# Variants of a minibinder against holo-[acyl-carrier-protein] synthase

The target was holo-[acyl-carrier-protein] synthase from Hyphomicrobiales.

Target sequence: MLLIGIGLDLVEIPQFRALYALDDIVVLGRVFSPFELGEAANSTSQIDRLAGRFAAKEAVLKVLGGLQQGTAMTEIEIRASAGQPTIHLSGQAALRAKEMQIKSWLLSITHTQNAAAAVVIASG

Starting binder sequence: MEFEFSTKDYLVILSLKGKKITLSLFEKKDGKIKPVAGPKVPELSNPFSKELRKEMARKLAKLVLDKLKDIFGDDVEFKIFENLNN

Here is the predicted structure of the unmutated complex.
Amino acid sequence: MLLIGIGLDLVEIPQFRALYALDDIVVLGRVFSPFELGEAANSTSQIDRLAGRFAAKEAVLKVLGGLQQGTAMTEIEIRASAGQPTIHLSGQAALRAKEMQIKSWLLSITHTQNAAAAVVIASG
Amino acid sequence: MEFEFSTKDYLVILSLKGKKITLSLFEKKDGKIKPVAGPKVPELSNPFSKELRKEMARKLAKLVLDKLKDIFGDDVEFKIFENLNN
Repeated sequence: MLLIGIGLDLVEIPQFRALYALDDIVVLGRVFSPFELGEAANSTSQIDRLAGRFAAKEAVLKVLGGLQQGTAMTEIEIRASAGQPTIHLSGQAALRAKEMQIKSWLLSITHTQNAAAAVVIASG
Repeated sequence: MEFEFSTKDYLVILSLKGKKITLSLFEKKDGKIKPVAGPKVPELSNPFSKELRKEMARKLAKLVLDKLKDIFGDDVEFKIFENLNN
């Protein structure tokens, strides 16, 4: 049993930038963990990186069956400090992945001029 | 425009239709193909040229192919079905 799910999401960068330009620690904290925000803070492409991570979080949610009761976006953390982005789950998202017998995640993020996109593959 | 990725037990289809890009996973079992999961992709709300949407689909197809090869090695068959609309 190798493939359990596959997910895809697109984020329109101008729309995402408008949200970030209205920057509010509460709004950003509902989506991104303190680790993710700190990791992105030193980048000249901070908006593009956060948009890509948002797309990745949404793609993971699509594999997990959408927003389950009590699942917060911060429970799906995208880490990229070592180069390639990786998925780290906690809370209800981790419990859901365990119920689905997901053992590993593959993630890729790409950008165009106006969009960020992510593909995830969950395998057991 | 569609990209098809086939393995022994799975079929993955990446499709661009209008403003929608979708990715679908199917299981091959007992001579039949059954959906496993249906990703939901929101429509792009900003005006994009047809070329930009096609560029994104091709980049996504490469990402999907690379990751499927990470799992299945050389056992991934890849086909492109381009819709050459005027």

All structures and outcomes here were computed, and none was measured.

## Variant 1: Lys59Asn and Ile71Met

In the helix of the starting binder, the first template, Lys59 grazed target Thr110 and His111, while Ile71 rested on target Leu106 and Ile121. The changes left predicted affinity about as it was, and the template stayed. Asn59 remained peripheral. Met71 additionally reached target Met1 and Leu3, a gain perhaps offset by binder Leu68 leaving target Ile121.

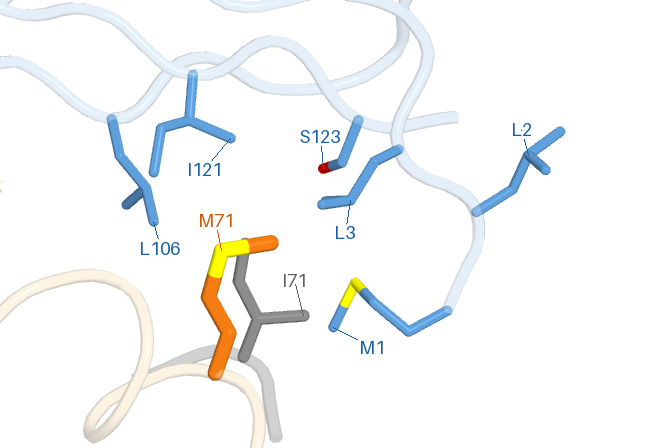
Ile71Met near target Met1, Leu3, Leu106 and Ile121, with the old side chain gray, the new orange and target residues blue. The close-ups each come from a single predicted structure, whose polar contacts are dashed; the discussion ignores those that don't recur across predictions.

## Variant 2: Leu25Lys and Leu63Ser

Binder Leu25, in strand 3, covered target Leu3, Gly5 and Ile6; helical Leu63 met target Ser108 and Thr110. The pair appeared neutral for predicted binding and was not kept. Lys25 hydrogen-bonded to the target backbone at Leu3 and Ile4, and Ser63 to target Ser108, possibly compensating for lost packing.

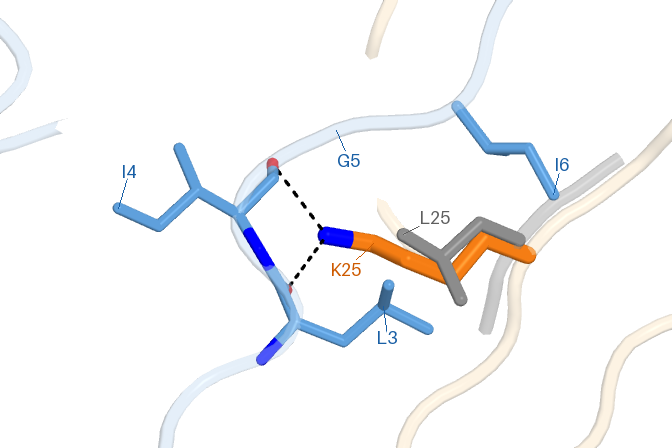
Leu25Lys beside target Leu3 through Ile6.

## Variant 3: Pro42Val and Leu44Phe

Binder Pro42, in strand 5, only brushed target Asp9, Leu10 and Lys62; loop residue Leu44 touched target Leu10 and Glu12. According to the model, these changes greatly increased binding, and this became the template. Val42 lay along target Leu8, Asp9 and Leu10, with Phe44 also against Leu10. Valine's preference for strands and fuller burial of target Leu10 may both have helped, but neither change was tested alone.

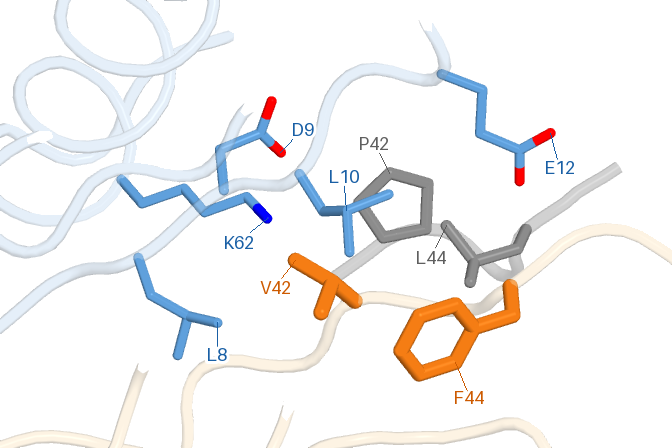
Pro42Val and Leu44Phe with target Leu8, Asp9, Leu10 and Glu12.

## Variant 4: Leu23Phe and Ser24Trp

In binder strand 3, Leu23 sat on target Ile6, Gly7 and Leu8, while Ser24 made no lasting contact. What the pair did to predicted binding was weaken it, so it was dropped. Phe23 additionally reached target Lys62, which lost its contacts with binder Lys40 and Val41, and Trp24 found no partner. These shifts did not clearly explain the decline.

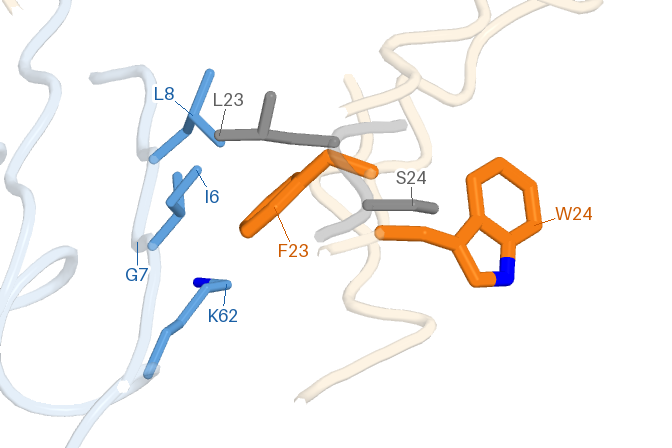
Leu23Phe and Ser24Trp with target Ile6, Gly7, Leu8 and Lys62.

## Variant 5: Lys40Leu

Binder Lys40, in strand 5, leaned on target Lys62. The computed effect on binding was neutral, and the template stood. Leu40 added target Gly7 and Leu8, but binder Val41 lost its backbone hydrogen bond to target Lys62 and Val42 left target Asp9, plausibly an even trade.

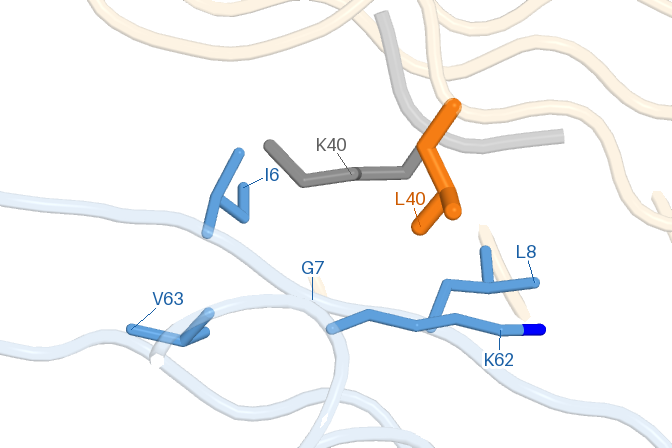
Lys40Leu near target Gly7, Leu8 and Lys62.

## Variant 6: Leu23Tyr and Val42Phe

Binder Leu23 and Val42 together covered the target strand from Ile6 to Leu10. Replacing them left predicted affinity essentially unchanged, and neither change was kept. Tyr23 added a hydrogen bond to the backbone of target Leu8, while Phe42 no longer touched that residue, so gains and losses may have cancelled.

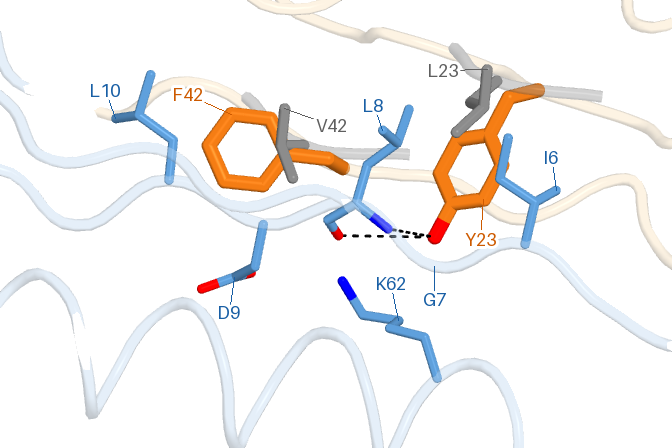
Leu23Tyr and Val42Phe along target Ile6 through Leu10.

## Variant 7: Leu68Ala

Leu68, in the binder helix, rested against target Ile121. Shortening it appeared to compromise predicted binding severely, so leucine stayed. Ala68 had no stable target contact. Since variant 1 lost the same contact without penalty, the leucine's bulk may also have helped seat the helix within the binder.

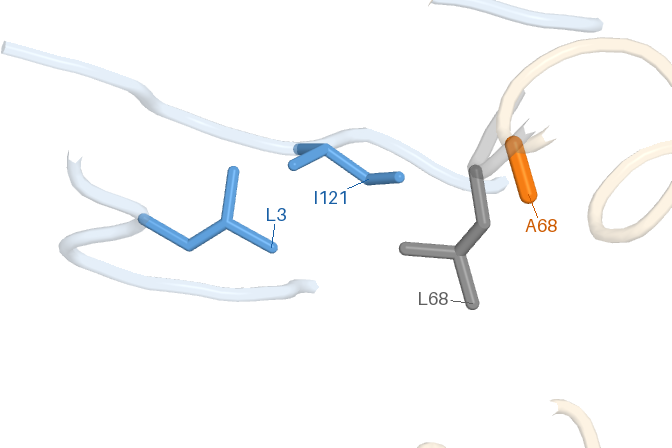
Leu68Ala with target Leu3 and Ile121.

## Variant 8: Ala37Ser

Ala37, in a binder loop, had no persistent target contact. According to the model, serine increased binding, and it entered the template. Ser37 made no persistent contact either, so the interface did not explain the gain.

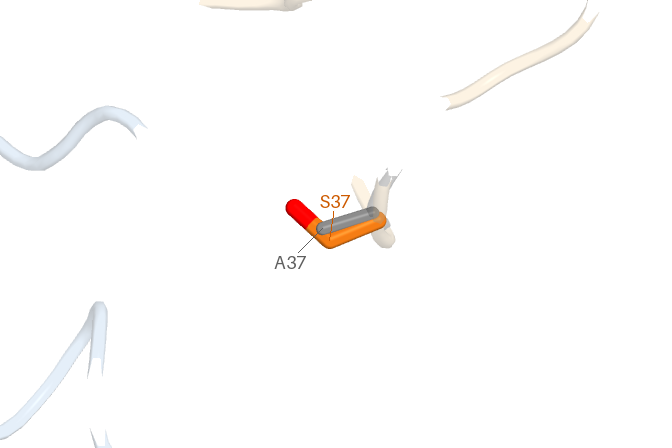
Ala37Ser, with no target residue near enough to draw.

## Variant 9: Val64Arg and Phe72Thr

From the binder helix, Val64 touched target Val119 and Phe72 touched target Leu3. What these changes did was weaken predicted binding sharply, and they were discarded. Neither new residue held the target, and the binder adopted a different pose. Charged or small polar side chains probably suited this greasy surface poorly, though their separate effects were unresolved.

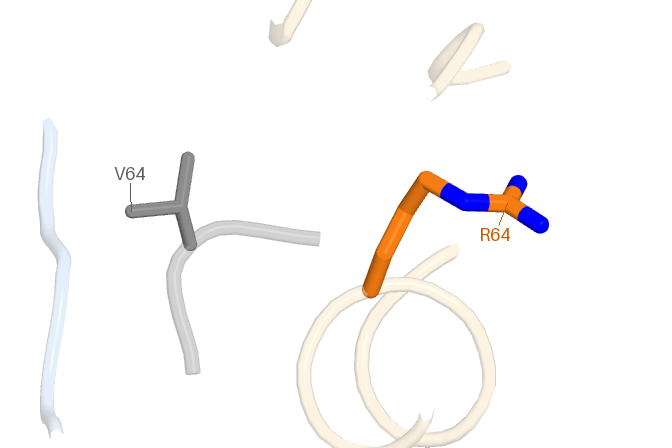
Val64Arg, with the old binder overlaid on the new pose and no target residue close enough to show.

## Variant 10: Lys40Met and Lys67Tyr

Binder Lys40 hydrogen-bonded to the backbone of target Ile6 and touched target Lys62; helical Lys67 lay on target Leu106 and Ser108. The modelled effect on binding was strongly unfavorable, and the template stayed. In an altered pose, Met40 covered target Leu3 through Ile6, and Tyr67 met target Leu3, Leu106 and Ser123. The more hydrophobic pair may have encouraged a poorer alignment.

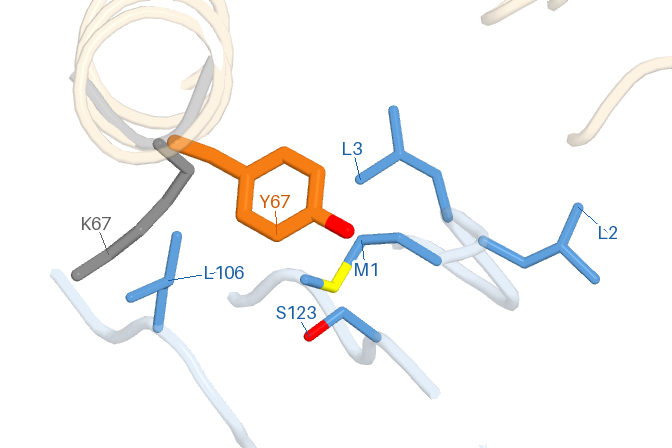
Lys67Tyr near target Leu3, Leu106 and Ser123, with the old binder overlaid on the new pose.

## Variant 11: Leu52Glu and Leu63Gly

In the template's helix, Leu52 had no consistent target contact, while Leu63 covered target Ser108, Ile109, Thr110 and Val119. The pair improved predicted affinity and was carried forward. Glu52 hydrogen-bonded to target Thr112 and Asn114 and to the backbone of Gln113 and Asn114, whereas Gly63 merely skimmed target Ser108. A carboxylate suits such a polar turn and may have outweighed the lost packing, although neither change was isolated.

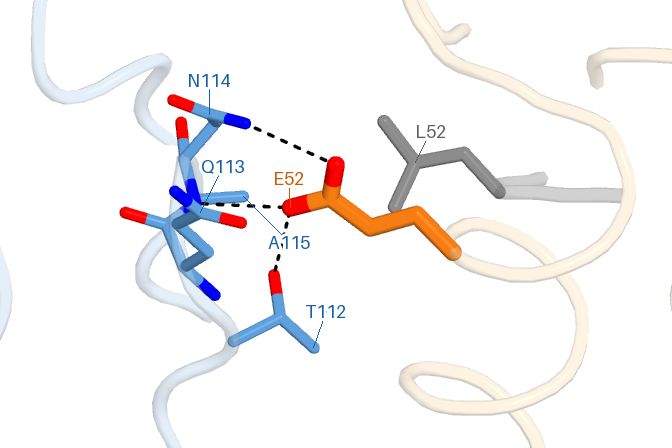
Leu52Glu beside target Thr112 through Ala115.

## Variant 12: Glu55Ser and Val64Ile

On the binder helix, Glu55 met target Thr112 and Val64 met target Val119. The changes appeared neutral for computed binding and were set aside. Ser55 scarcely reached Thr112, suggesting that contact was dispensable, while Ile64 preserved the hydrophobic contact with Val119.

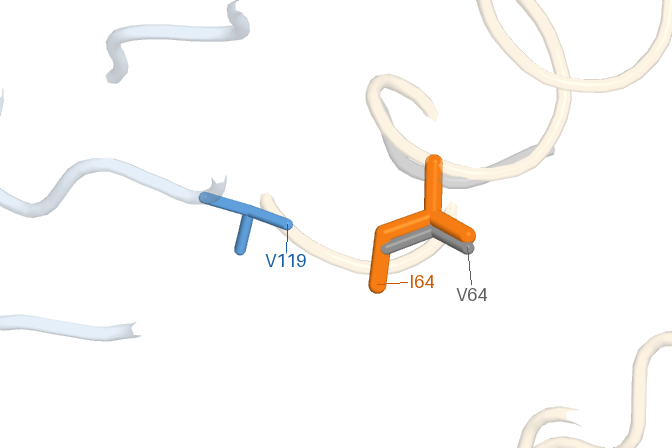
Val64Ile with target Val119.

## Variant 13: Lys40Glu

Binder Lys40 now lay against target Ile6 and Lys62. In the model, reversing its charge left binding largely unaffected, and lysine stayed. Glu40 kept only Lys62, while binder Ser37 picked up target Gly5 and the Ile6 backbone. Opposite charges brought no evident benefit, perhaps because solvent would screen them.

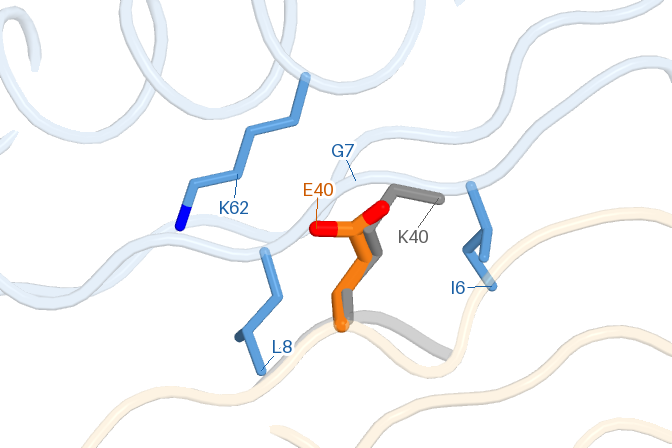
Lys40Glu near target Ile6 and Lys62.

## Variant 14: Lys67His

Binder Lys67 hydrogen-bonded to target Gln84 and rested on target Leu106 and Leu107. What histidine did to predicted binding was leave it much the same, so it was not adopted. His67 traded the Gln84 bond for backbone bonds to target Leu107 and Ser108 and reached target Ile121, apparently an equivalent arrangement.

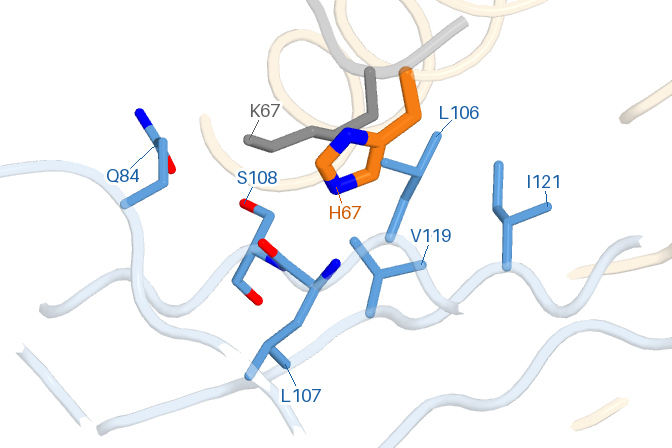
Lys67His with target Gln84, Leu106, Leu107, Ser108 and Ile121.

## Variant 15: Ser24Trp and Ile71Phe

Binder Ser24 grazed target Ile6, and Ile71 touched target Met1 and Leu106. The predicted effect on binding was neutral, leaving the template in place. Trp24 remained marginal, and Phe71 exchanged Met1 for target Ser123 while keeping Leu106, suggesting room for different hydrophobic shapes there.

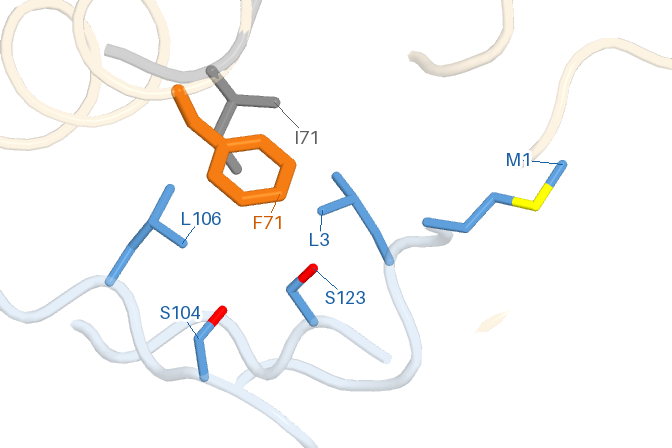
Ile71Phe near target Met1, Leu106 and Ser123.

## Variant 16: Ser45Asn

Ser45, in a binder loop, hydrogen-bonded to target Glu12 through both backbone and side chain. The change left predicted affinity about where it was and was not kept. Asn45 reproduced those bonds, which likely explained the tie.

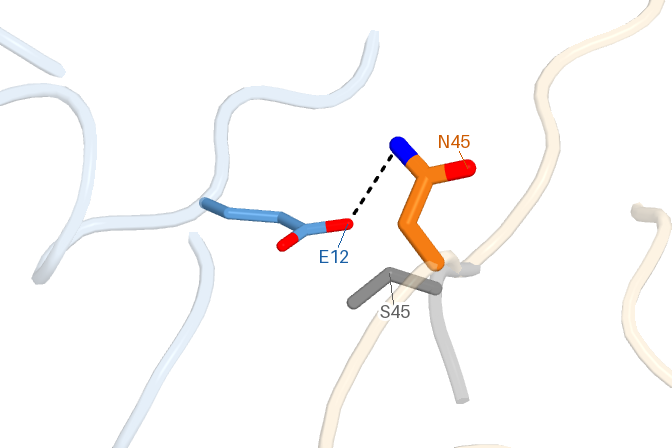
Ser45Asn beside target Glu12.

## Variant 17: Val42Leu and Met56His

Binder Val42 lay along target Leu8 through Leu10; helical Met56 nestled among target Leu10, Thr110, Thr112 and Ala115 through Ala117. The pair appeared to compromise predicted binding badly and was rejected. Leu42 kept valine's partners. His56 hydrogen-bonded to target Thr112 but lost Thr110, Ala116 and Ala117, and binder Glu52 let go of Thr112. A rigid polar ring probably fitted this pocket worse than flexible methionine, though Leu42 may have contributed.

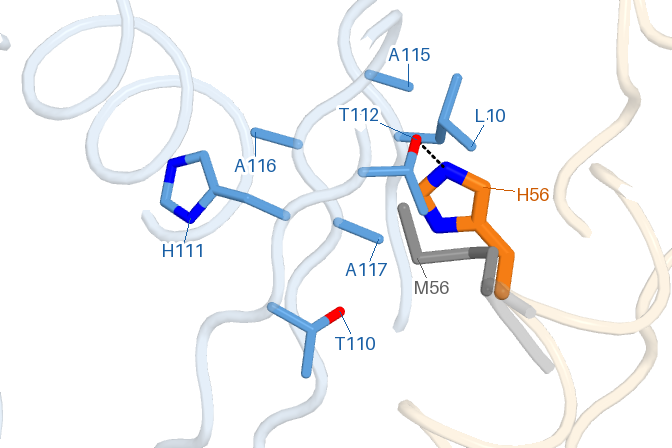
Met56His among target Leu10, Thr110, Thr112 and Ala115 through Ala117.

## The best design and what the target favors

The best design was variant 11, combining Ala37Ser, Pro42Val, Leu44Phe, Leu52Glu and Leu63Gly. It ranked far above the start, with a confidently predicted interface.

Final sequence: MEFEFSTKDYLVILSLKGKKITLSLFEKKDGKIKPVSGPKVVEFSNPFSKEERKEMARKLAKGVLDKLKDIFGDDVEFKIFENLNN

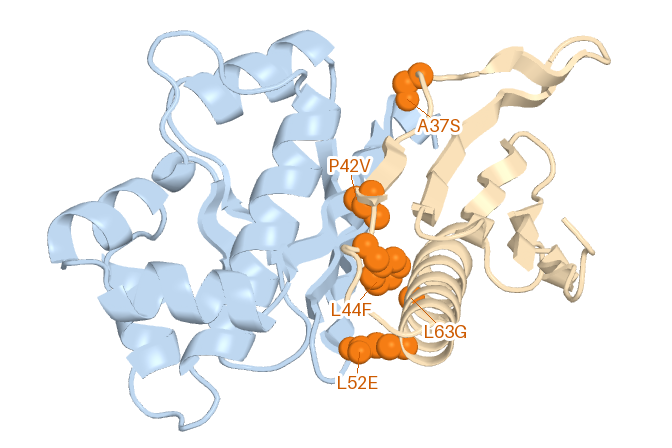
The final complex, with the target pale blue, the binder pale orange and side chains differing from the start as orange spheres.

The predictions favored hydrophobic cover for the target's strands. Binder Tyr10, Leu23, Leu25, Val42 and Phe44 followed the target from Leu2 to Leu10. Along the binder helix, flexible Met56 filled the pocket by target Ala117, while Val64, Leu68 and Phe72 met target Val119, Ile121 and Leu3, respectively.

At the polar edge, they favored hydrogen-bonding side chains: glutamate at binder position 52, tested together with Gly63, facing target Thr112 to Asn114, and serine or asparagine at 45 facing target Glu12. Serine was preferred to alanine at 37 for unclear reasons. Binder positions 40, 67 and 71 accepted some substitutions without gain.

The predictions argued against shortening Leu68, and against the pairs Val64Arg with Phe72Thr, Lys40Met with Lys67Tyr, Val42Leu with Met56His and, less strongly, Leu23Phe with Ser24Trp. Extra bulk or an extra hydrogen bond often brought nothing, and the favored designs kept the nonpolar side chains at binder positions 56, 64, 68 and 72 intact.